The target is a scavenger receptor cysteine-rich (SRCR) domain from a deuterostome protein. The site is formed mostly by loops rich in aspartate and glutamate, with a short piece of helix alongside. The binder is a nanobody, and both chains are numbered sequentially, without an antibody numbering scheme. None of these binders has been made or tested; all structures and binding effects are predictions.

Target sequence: MHRLKKVRLVNGVQPGEGRLEIYHAGQWGTICDDGWDVNDVSVACRQLGYRNGGTPSVSSGFGFGSGTIWLDNVDCVGTETRIEHCPSQAWGDHNCGHDEDAGVYCYVPFD

Starting nanobody: DVQLQASGGGSVQAGGSLRLSCVASQNLDIFYEVGWYRQVPGSQRERVALIKGDRIKYAGSVEGRFTISRDNAKNSIYLQMNNLKPEDSAVYYCRATNLYSYWGQGTQVTVSS

Predicted starting complex, target first:
Amino acid sequence: MHRLKKVRLVNGVQPGEGRLEIYHAGQWGTICDDGWDVNDVSVACRQLGYRNGGTPSVSSGFGFGSGTIWLDNVDCVGTETRIEHCPSQAWGDHNCGHDEDAGVYCYVPFD
Amino acid sequence: DVQLQASGGGSVQAGGSLRLSCVASQNLDIFYEVGWYRQVPGSQRERVALIKGDRIKYAGSVEGRFTISRDNAKNSIYLQMNNLKPEDSAVYYCRATNLYSYWGQGTQVTVSS
């Protein structure tokens, strides 16, 4: 495989949860929770390797990120393979603060 | 189940005003976000105005001209659009979000120069 995930989870207390960060232009950054819903989370969780979807975390439930807010108004249909392929504002175009950082609770299979 | 019914669109001359209404089938307090989006054919939907908790946000292109409000007693969300311009012509959709996003059917706004 020649593609990197370009996404990571930060500040989760267990696997499959955390603030969602995305790598772009040499920097990790955050995603604003404007319009953040289960369709977006399904795509993000699948990109992270969790095949069963999940639920959204909003209002920086996993703490405030820092640096660039990369995406806002992400509006996935749910079938996309990567979050950056969903409709959204342009990279870095947002009206948000880090008290609006999006996260995920991906469903994790039983062991 | 959540249903949203948008209304109030129409045709108006540039500089005019319109007020859009959106009635939800449930109490608005179950949503963390309510708002208005618009779409021109061939383009993706764009945000216009949002109420998210105590925050109200506007697209830069409408700030100062549009006002979003809500009336919880009537389960209604409003968009007052003043000083309308031809570039405001679009189908306007109300949206409400909790775990899922719910969309109204849309109401056409047409602004003539």
């Amino acid at each position: 495989m020649h593609r990197l995930k370009k996404v990571r989870l930060v500040n989760g207390v267990q696997p499959g949860e955390g603030r969602l960060e995305i790598y772009h232009a040499g920097q990790w950054g955050t995603i604003c929770d404007d319009g953040w819903d289960v369709n977006d989370v399904s795509v993000a969780c699948r990109q992270l390797g969790y095949r069963n979807g999940g639920t959204p975390s909003v209002s920086s439930g996993f703490g405030f990120g820092s640096g660039t807010i990369w995406l806002d108004n992400v509006d996935c249909v749910g079938t996309e393979t990567r979050i950056e392929h969903c409709p959204s504002q342009a990279w870095g175009d947002h009206n948000c603060g880090h008290d609006e950082d999006a996260g995920v609770y991906c469903y994790v299979p039983f062991d | 189940d959540v249903q949203l019914q948008a209304s109030g669109g129409g045709s108006v001359q540039a500089g005019g005003s319109l007020r859009l209404s959106c009635v939800a089938s449930q109490n608005l307090d179950i949503f963390y976000e309510v708002g208005w989006y618009r779409q021109v054919p061939g383009s993706q939907r764009e945000r216009v105005a949002l109420i998210k908790g105590d925050r109200i946000k506007y697209a830069g292109s409408v700030e100062g001209r549009f006002t979003i409000s809500r009336d919880n007693a009537k389960n209604s969300i409003y968009l007052q659009m003043n000083n309308l311009k031809p570039e405001d012509s679009a189908v306007y959709y109300c949206r409400a979000t909790n775990l899922y996003s719910y969309w109204g059917q849309g109401t056409q706004v047409t602004v003539s120069s």

At the start, the binder's CDR2 faces the target's Asp33, Asp34, Asp99 and Glu100, while CDR3 lies along target residues Gly35 to Val38. CDR1 and the framework also touch the site. Each candidate makes substitutions in the reference, meaning the best design so far, and is compared with it.

The first candidate combines Tyr32→Phe in CDR1 with Asn98→Ser in CDR3. After these substitutions, the predicted affinity is higher. Tyr32 hydrogen-bonded to the backbone of the target's Asp33 and Trp36 and rested on Val58, whereas phenylalanine, lacking the hydroxyl, holds no lasting contact. Ser98 grazes the target's Trp36 and Asp37, where asparagine had no stable partner. Nearby, binder Thr97 settles against target Gly35. Neither substitution can be credited alone, and both enter the reference.

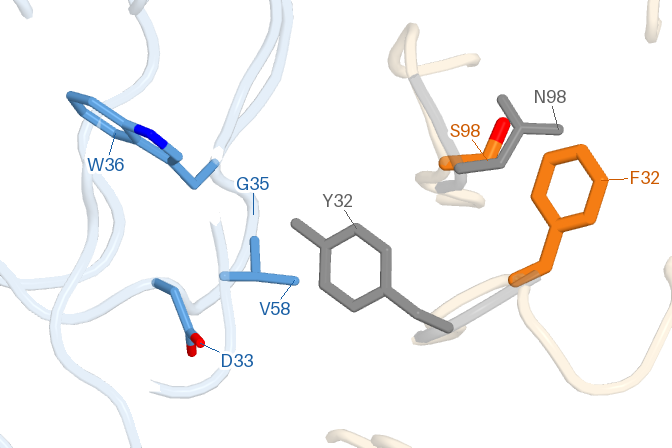
Tyr32→Phe and Asn98→Ser with target Asp33, Gly35, Trp36 and Val58; old side chains are gray, new ones orange and target residues blue. Here and below, any dashes link polar atoms that lie close in one sampled model; some don't hold up in repeat predictions, and the text doesn't count them.

Under Ser98→Arg and Leu99→Lys, both in CDR3, computed affinity goes down. Arg98 only brushes the target's Trp36. Lys99 keeps the backbone hydrogen bond to target Val38, but exchanges leucine's packing on Val38 and Pro56 for contact with Thr55. Neither new charge finds a salt bridge, and this nonpolar patch may suit leucine better. The reference stands.

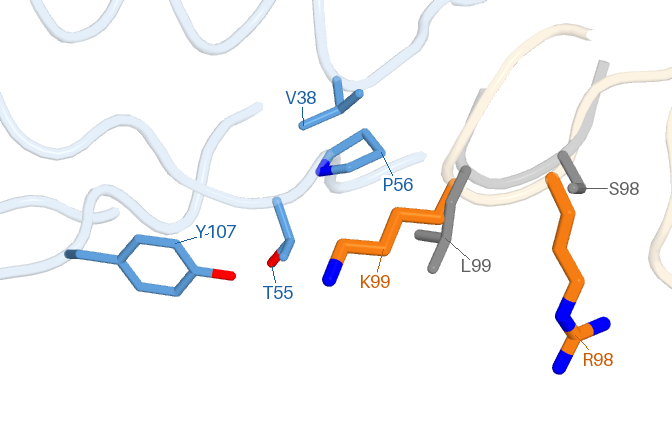
Leu99→Lys and Ser98→Arg with target Val38, Thr55, Pro56 and Tyr107.

Once Arg55→His in CDR2 and Ser98→Met are made, the modelled interaction is severely undermined. Arg55 formed salt bridges with the target's Asp99 and Glu100; histidine, shorter and mostly neutral, scarcely reaches Asp99. Met98 loses serine's light contacts. The missing salt bridges are a plausible cause, though the two effects cannot be separated, and neither substitution is kept.

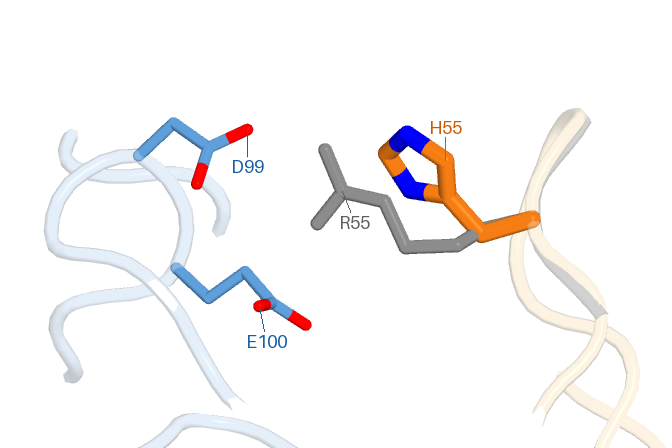
Arg55→His with target Asp99 and Glu100.

Checked in silico, Leu50→Asn in CDR2 looks like an upgrade. Leucine lay against the target's Asp34, a nonpolar group beside a charged one. Asparagine is similar in size and hydrogen-bonds to that residue, which probably suits it better. The backbone of binder Tyr58 also gains a hydrogen bond to target Asn95. Asn50 joins the reference.

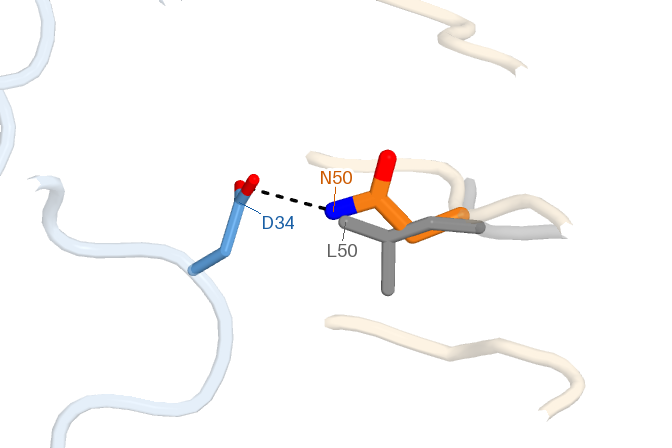
Leu50→Asn with target Asp34.

After Asn50→Thr at the same position, the predicted affinity is much lower. The hydrogen bond to the target's Asp34 disappears, and no steady contact replaces it. Threonine is polar too, but its hydroxyl sits closer to the backbone, so reach seems to matter along with polarity. Asparagine stays.

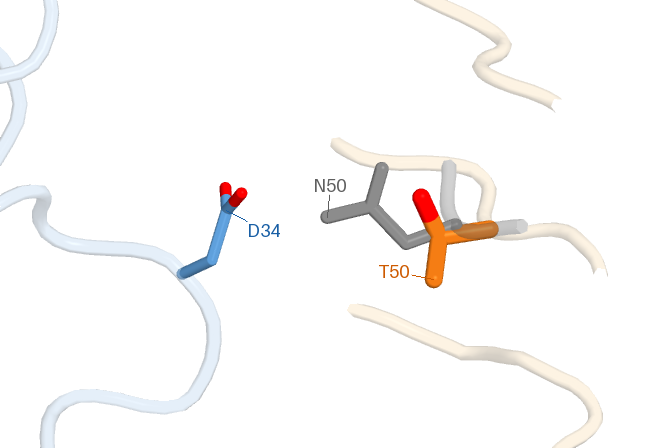
Asn50→Thr with target Asp34.

Under Lys57→Phe in CDR2, expected affinity drops sharply. Lysine both packed against the target's Asn95 and Glu100 and formed salt bridges with Asp34 and Glu100. Phenylalanine preserves the packing but cannot pair with either acid, which suggests that the charge is the valuable part. Several framework contacts also vanish, and Lys57 remains.

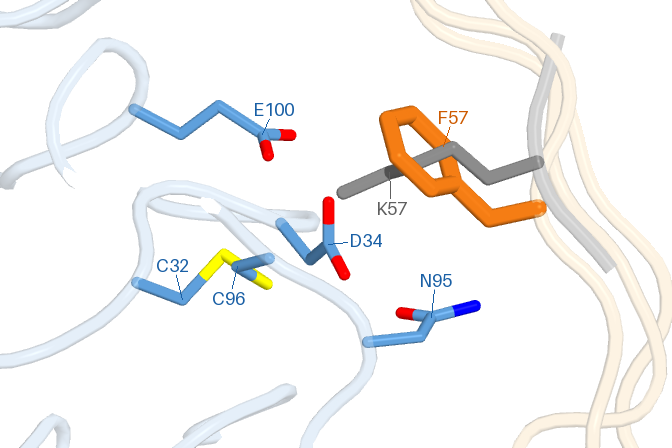
Lys57→Phe with target Cys32, Asp34, Asn95, Cys96 and Glu100.

Once Glu33→Lys is made in CDR1, the predicted interaction is greatly weakened. The binder's Glu33 sits close to the like charge of target Asp34, so reversing its charge might seem attractive. However, it also packs on Asp34 and hydrogen-bonds to the backbone of Gly35. With lysine, the binder has no reliable modelled placement, so there are no new contacts to interpret. The reference keeps Glu33.

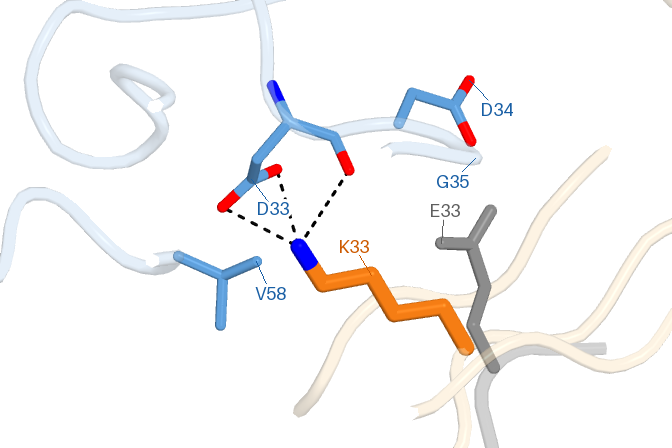
Glu33→Lys with target Asp33, Asp34, Gly35 and Val58.

The CDR3 pair Arg95→Ser and Tyr100→Arg looks, in silico, like a major downgrade. Arg95 formed salt bridges with the target's Asp37 and Asp75, and both packed on Gly35 and hydrogen-bonded to its backbone. The small, neutral serine does none of this. Arg100 still leans on target Val38, as tyrosine did. The lost contacts point toward position 95 without isolating it, and the pair is dropped.

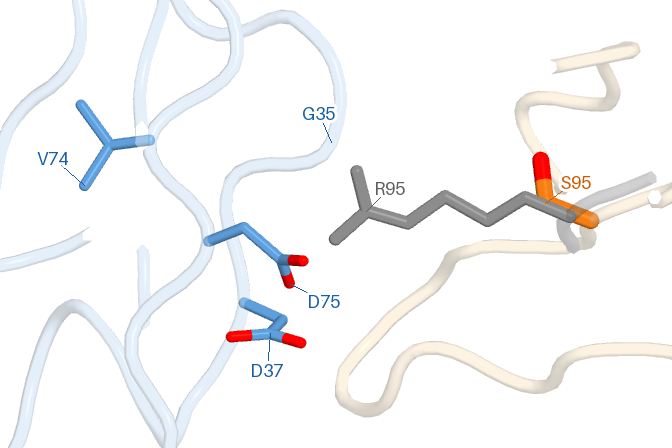
Arg95→Ser with target Gly35, Asp37, Val74 and Asp75.

After Arg95→Lys alone, the computed affinity is higher. Lysine retains the salt bridge to the target's Asp75 but gives up the contacts with Gly35 and Asp37, while framework Trp103 now packs on Asp75. The slimmer charged tip may let this region fit more closely, although the contacts do not fully explain the gain. Lys95 is carried forward.

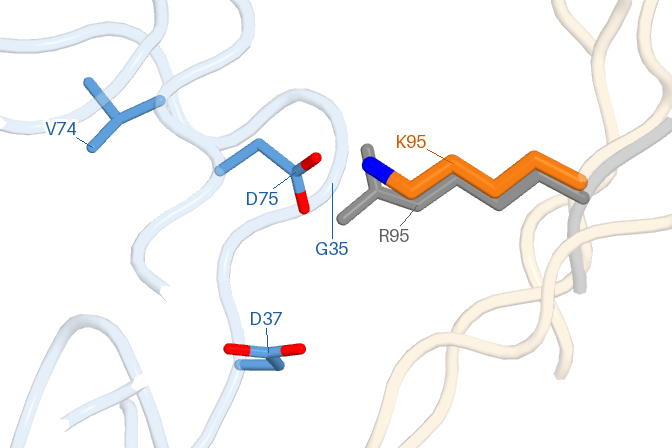
Arg95→Lys with target Gly35, Asp37, Val74 and Asp75.

Under Glu33→Asp, predicted affinity falls steeply. The charge is unchanged, but the side chain is one methylene shorter, and it loses both the packing on target Asp34 and the hydrogen bond to Gly35. Binder Tyr58 also loses its bond to target Asn95. Glutamate's length appears to matter, and the reference is unchanged.

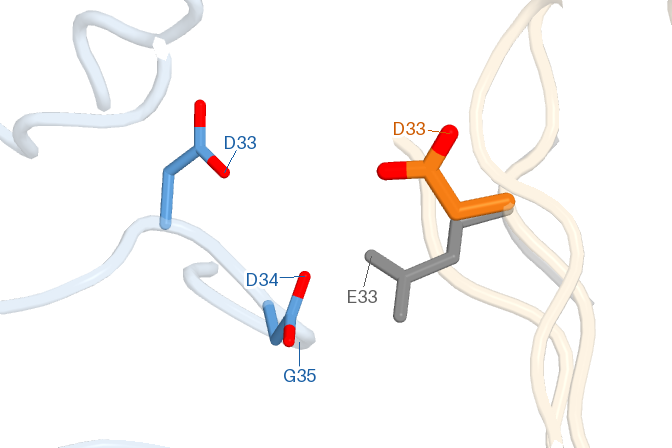
Glu33→Asp with target Asp33, Asp34 and Gly35.

Once Tyr58→Arg in CDR2 and Ser98→Thr are made, the modelled interaction is badly undermined. The backbone hydrogen bond from position 58 to the target's Asn95 fades to a glancing contact, and Thr98 skims only Trp36, where serine also reached Asp37. Arginine has the same backbone groups as tyrosine, so the lost bond suggests a shift in position. The responsibility cannot be divided, and both substitutions are set aside.

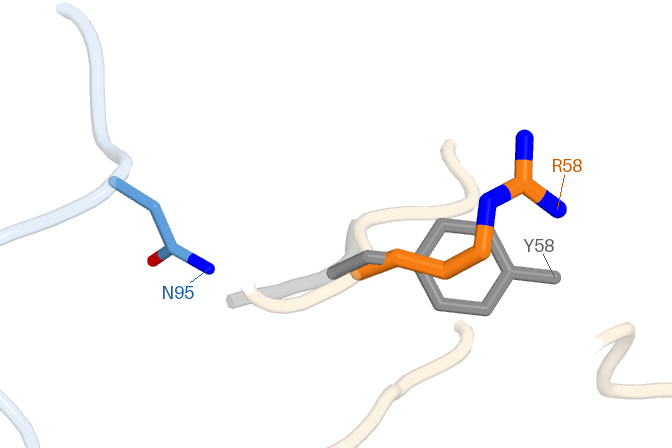
Tyr58→Arg with target Asn95.

Evaluated in silico, Arg55→His together with Ser101→His in CDR3 looks like a large downgrade. Arg55 paired with the target's Asp99 and Glu100, and Ser101 hydrogen-bonded to Asp37 through both its backbone and its side chain. The candidate has no dependable predicted pose. Disturbing two separate anchors could account for that, but neither histidine is tested alone, and neither is adopted.

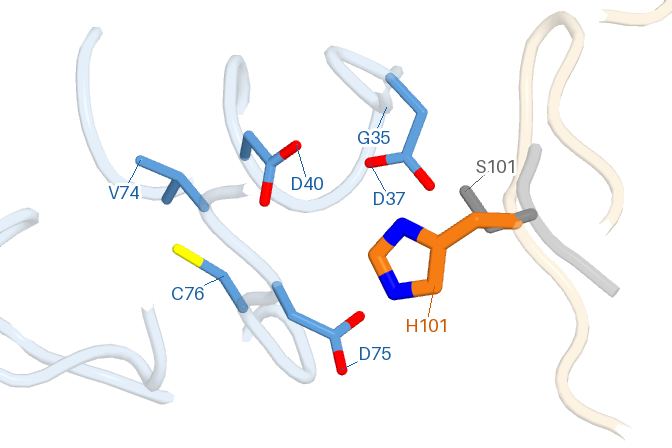
Ser101→His with target Gly35, Asp37, Asp40, Val74, Asp75 and Cys76.

After Lys52→Leu in CDR2, the expected affinity is far lower. Lysine sat among the target's Asp33, Asp34 and Glu100, forming salt bridges with each, whereas leucine merely grazes Ser59. Binder Arg55 picks up Asp33, but framework Arg47 loses several contacts. This acidic cluster probably needs a positive charge at its center, and Lys52 stays.

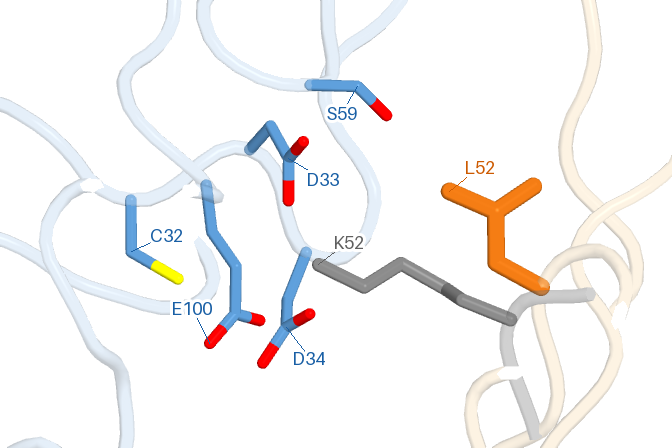
Lys52→Leu with target Cys32, Asp33, Asp34, Ser59 and Glu100.

Under Glu33→His, computed affinity goes down markedly. Histidine removes the like charge beside the target's Asp34, yet keeps neither the packing there nor the hydrogen bond to Gly35. Taken with lysine and aspartate, this suggests that glutamate's particular reach and hydrogen bonding outweigh any repulsion. It remains in the reference.

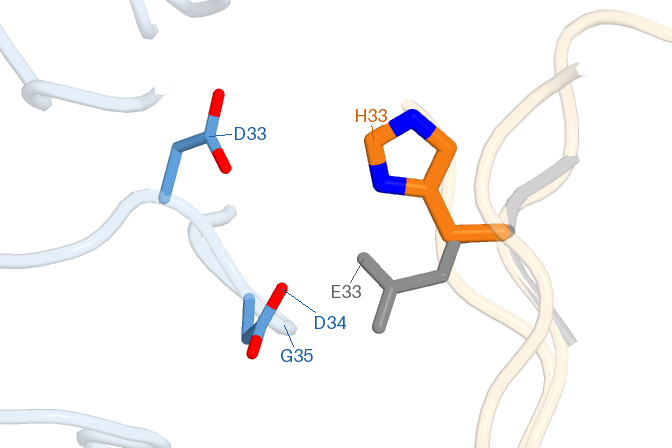
Glu33→His with target Asp33, Asp34 and Gly35.

Once Arg55→Lys is made, the predicted interaction is preserved at about the level of the reference. Lysine reproduces the salt bridges with the target's Asp99 and Glu100, as well as the packing on Glu100. Either long, positive side chain seems to serve here. With no clear gain, Arg55 is retained.

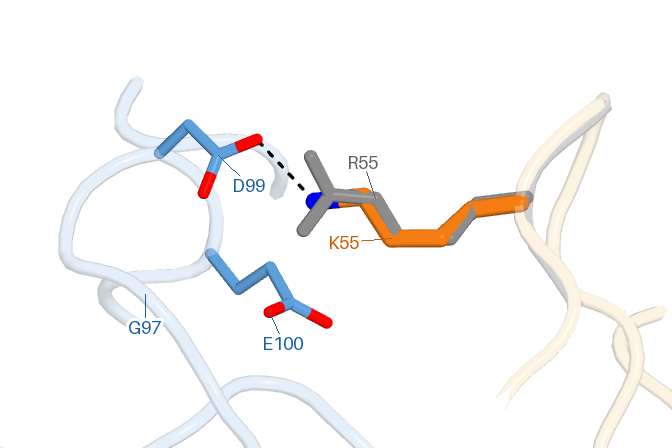
Arg55→Lys with target Gly97, Asp99 and Glu100.

Checked in silico, Lys57→Trp looks like a severe downgrade. The bulky, neutral ring cannot replace lysine's salt bridges to the target's Asp34 and Glu100, and no trustworthy arrangement of the complex emerges. As with phenylalanine, the loss of charge is a likely cause, perhaps compounded by size. Lys57 is kept.

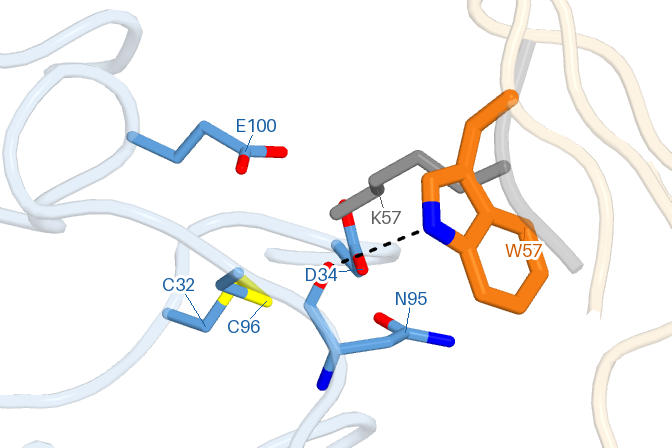
Lys57→Trp with target Cys32, Asp34, Asn95, Cys96 and Glu100.

The best design overall carries Tyr32→Phe, Leu50→Asn, Arg95→Lys and Asn98→Ser. It is predicted to bind far better than the starting nanobody, and its interface is modelled with confidence.

Final nanobody: DVQLQASGGGSVQAGGSLRLSCVASQNLDIFFEVGWYRQVPGSQRERVANIKGDRIKYAGSVEGRFTISRDNAKNSIYLQMNNLKPEDSAVYYCKATSLYSYWGQGTQVTVSS

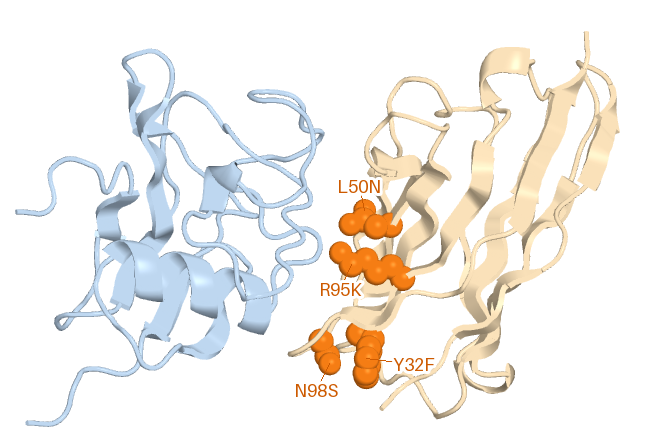
The whole final complex, with the target in pale blue, the binder in pale orange and the side chains that differ from the start as orange spheres.

Against this target, the predictions favor long, positive side chains placed directly opposite its acids. The binder's Lys52, Lys57 and an arginine or lysine at 55 cover the target's Asp33, Asp34, Asp99 and Glu100, while lysine is preferred at 95, facing Asp75. Framework Arg47 pairs with target Asp72 and Asp93, though it is never varied. Hydrogen bonds appear to need the proper reach, with asparagine at 50 for target Asp34 and glutamate at 33 for the Gly35 backbone.

On evidence from paired substitutions only, the predictions also favor keeping binder Phe32, Tyr58 and Ser98, with Leu99 and Tyr100 against target Val38, and Ser101 at target Asp37. They argue against replacing the salt-bridging lysines with hydrophobic residues, shortening the hydrogen-bonding side chains at 33 and 50, or adding positive charge simply because the site is acidic.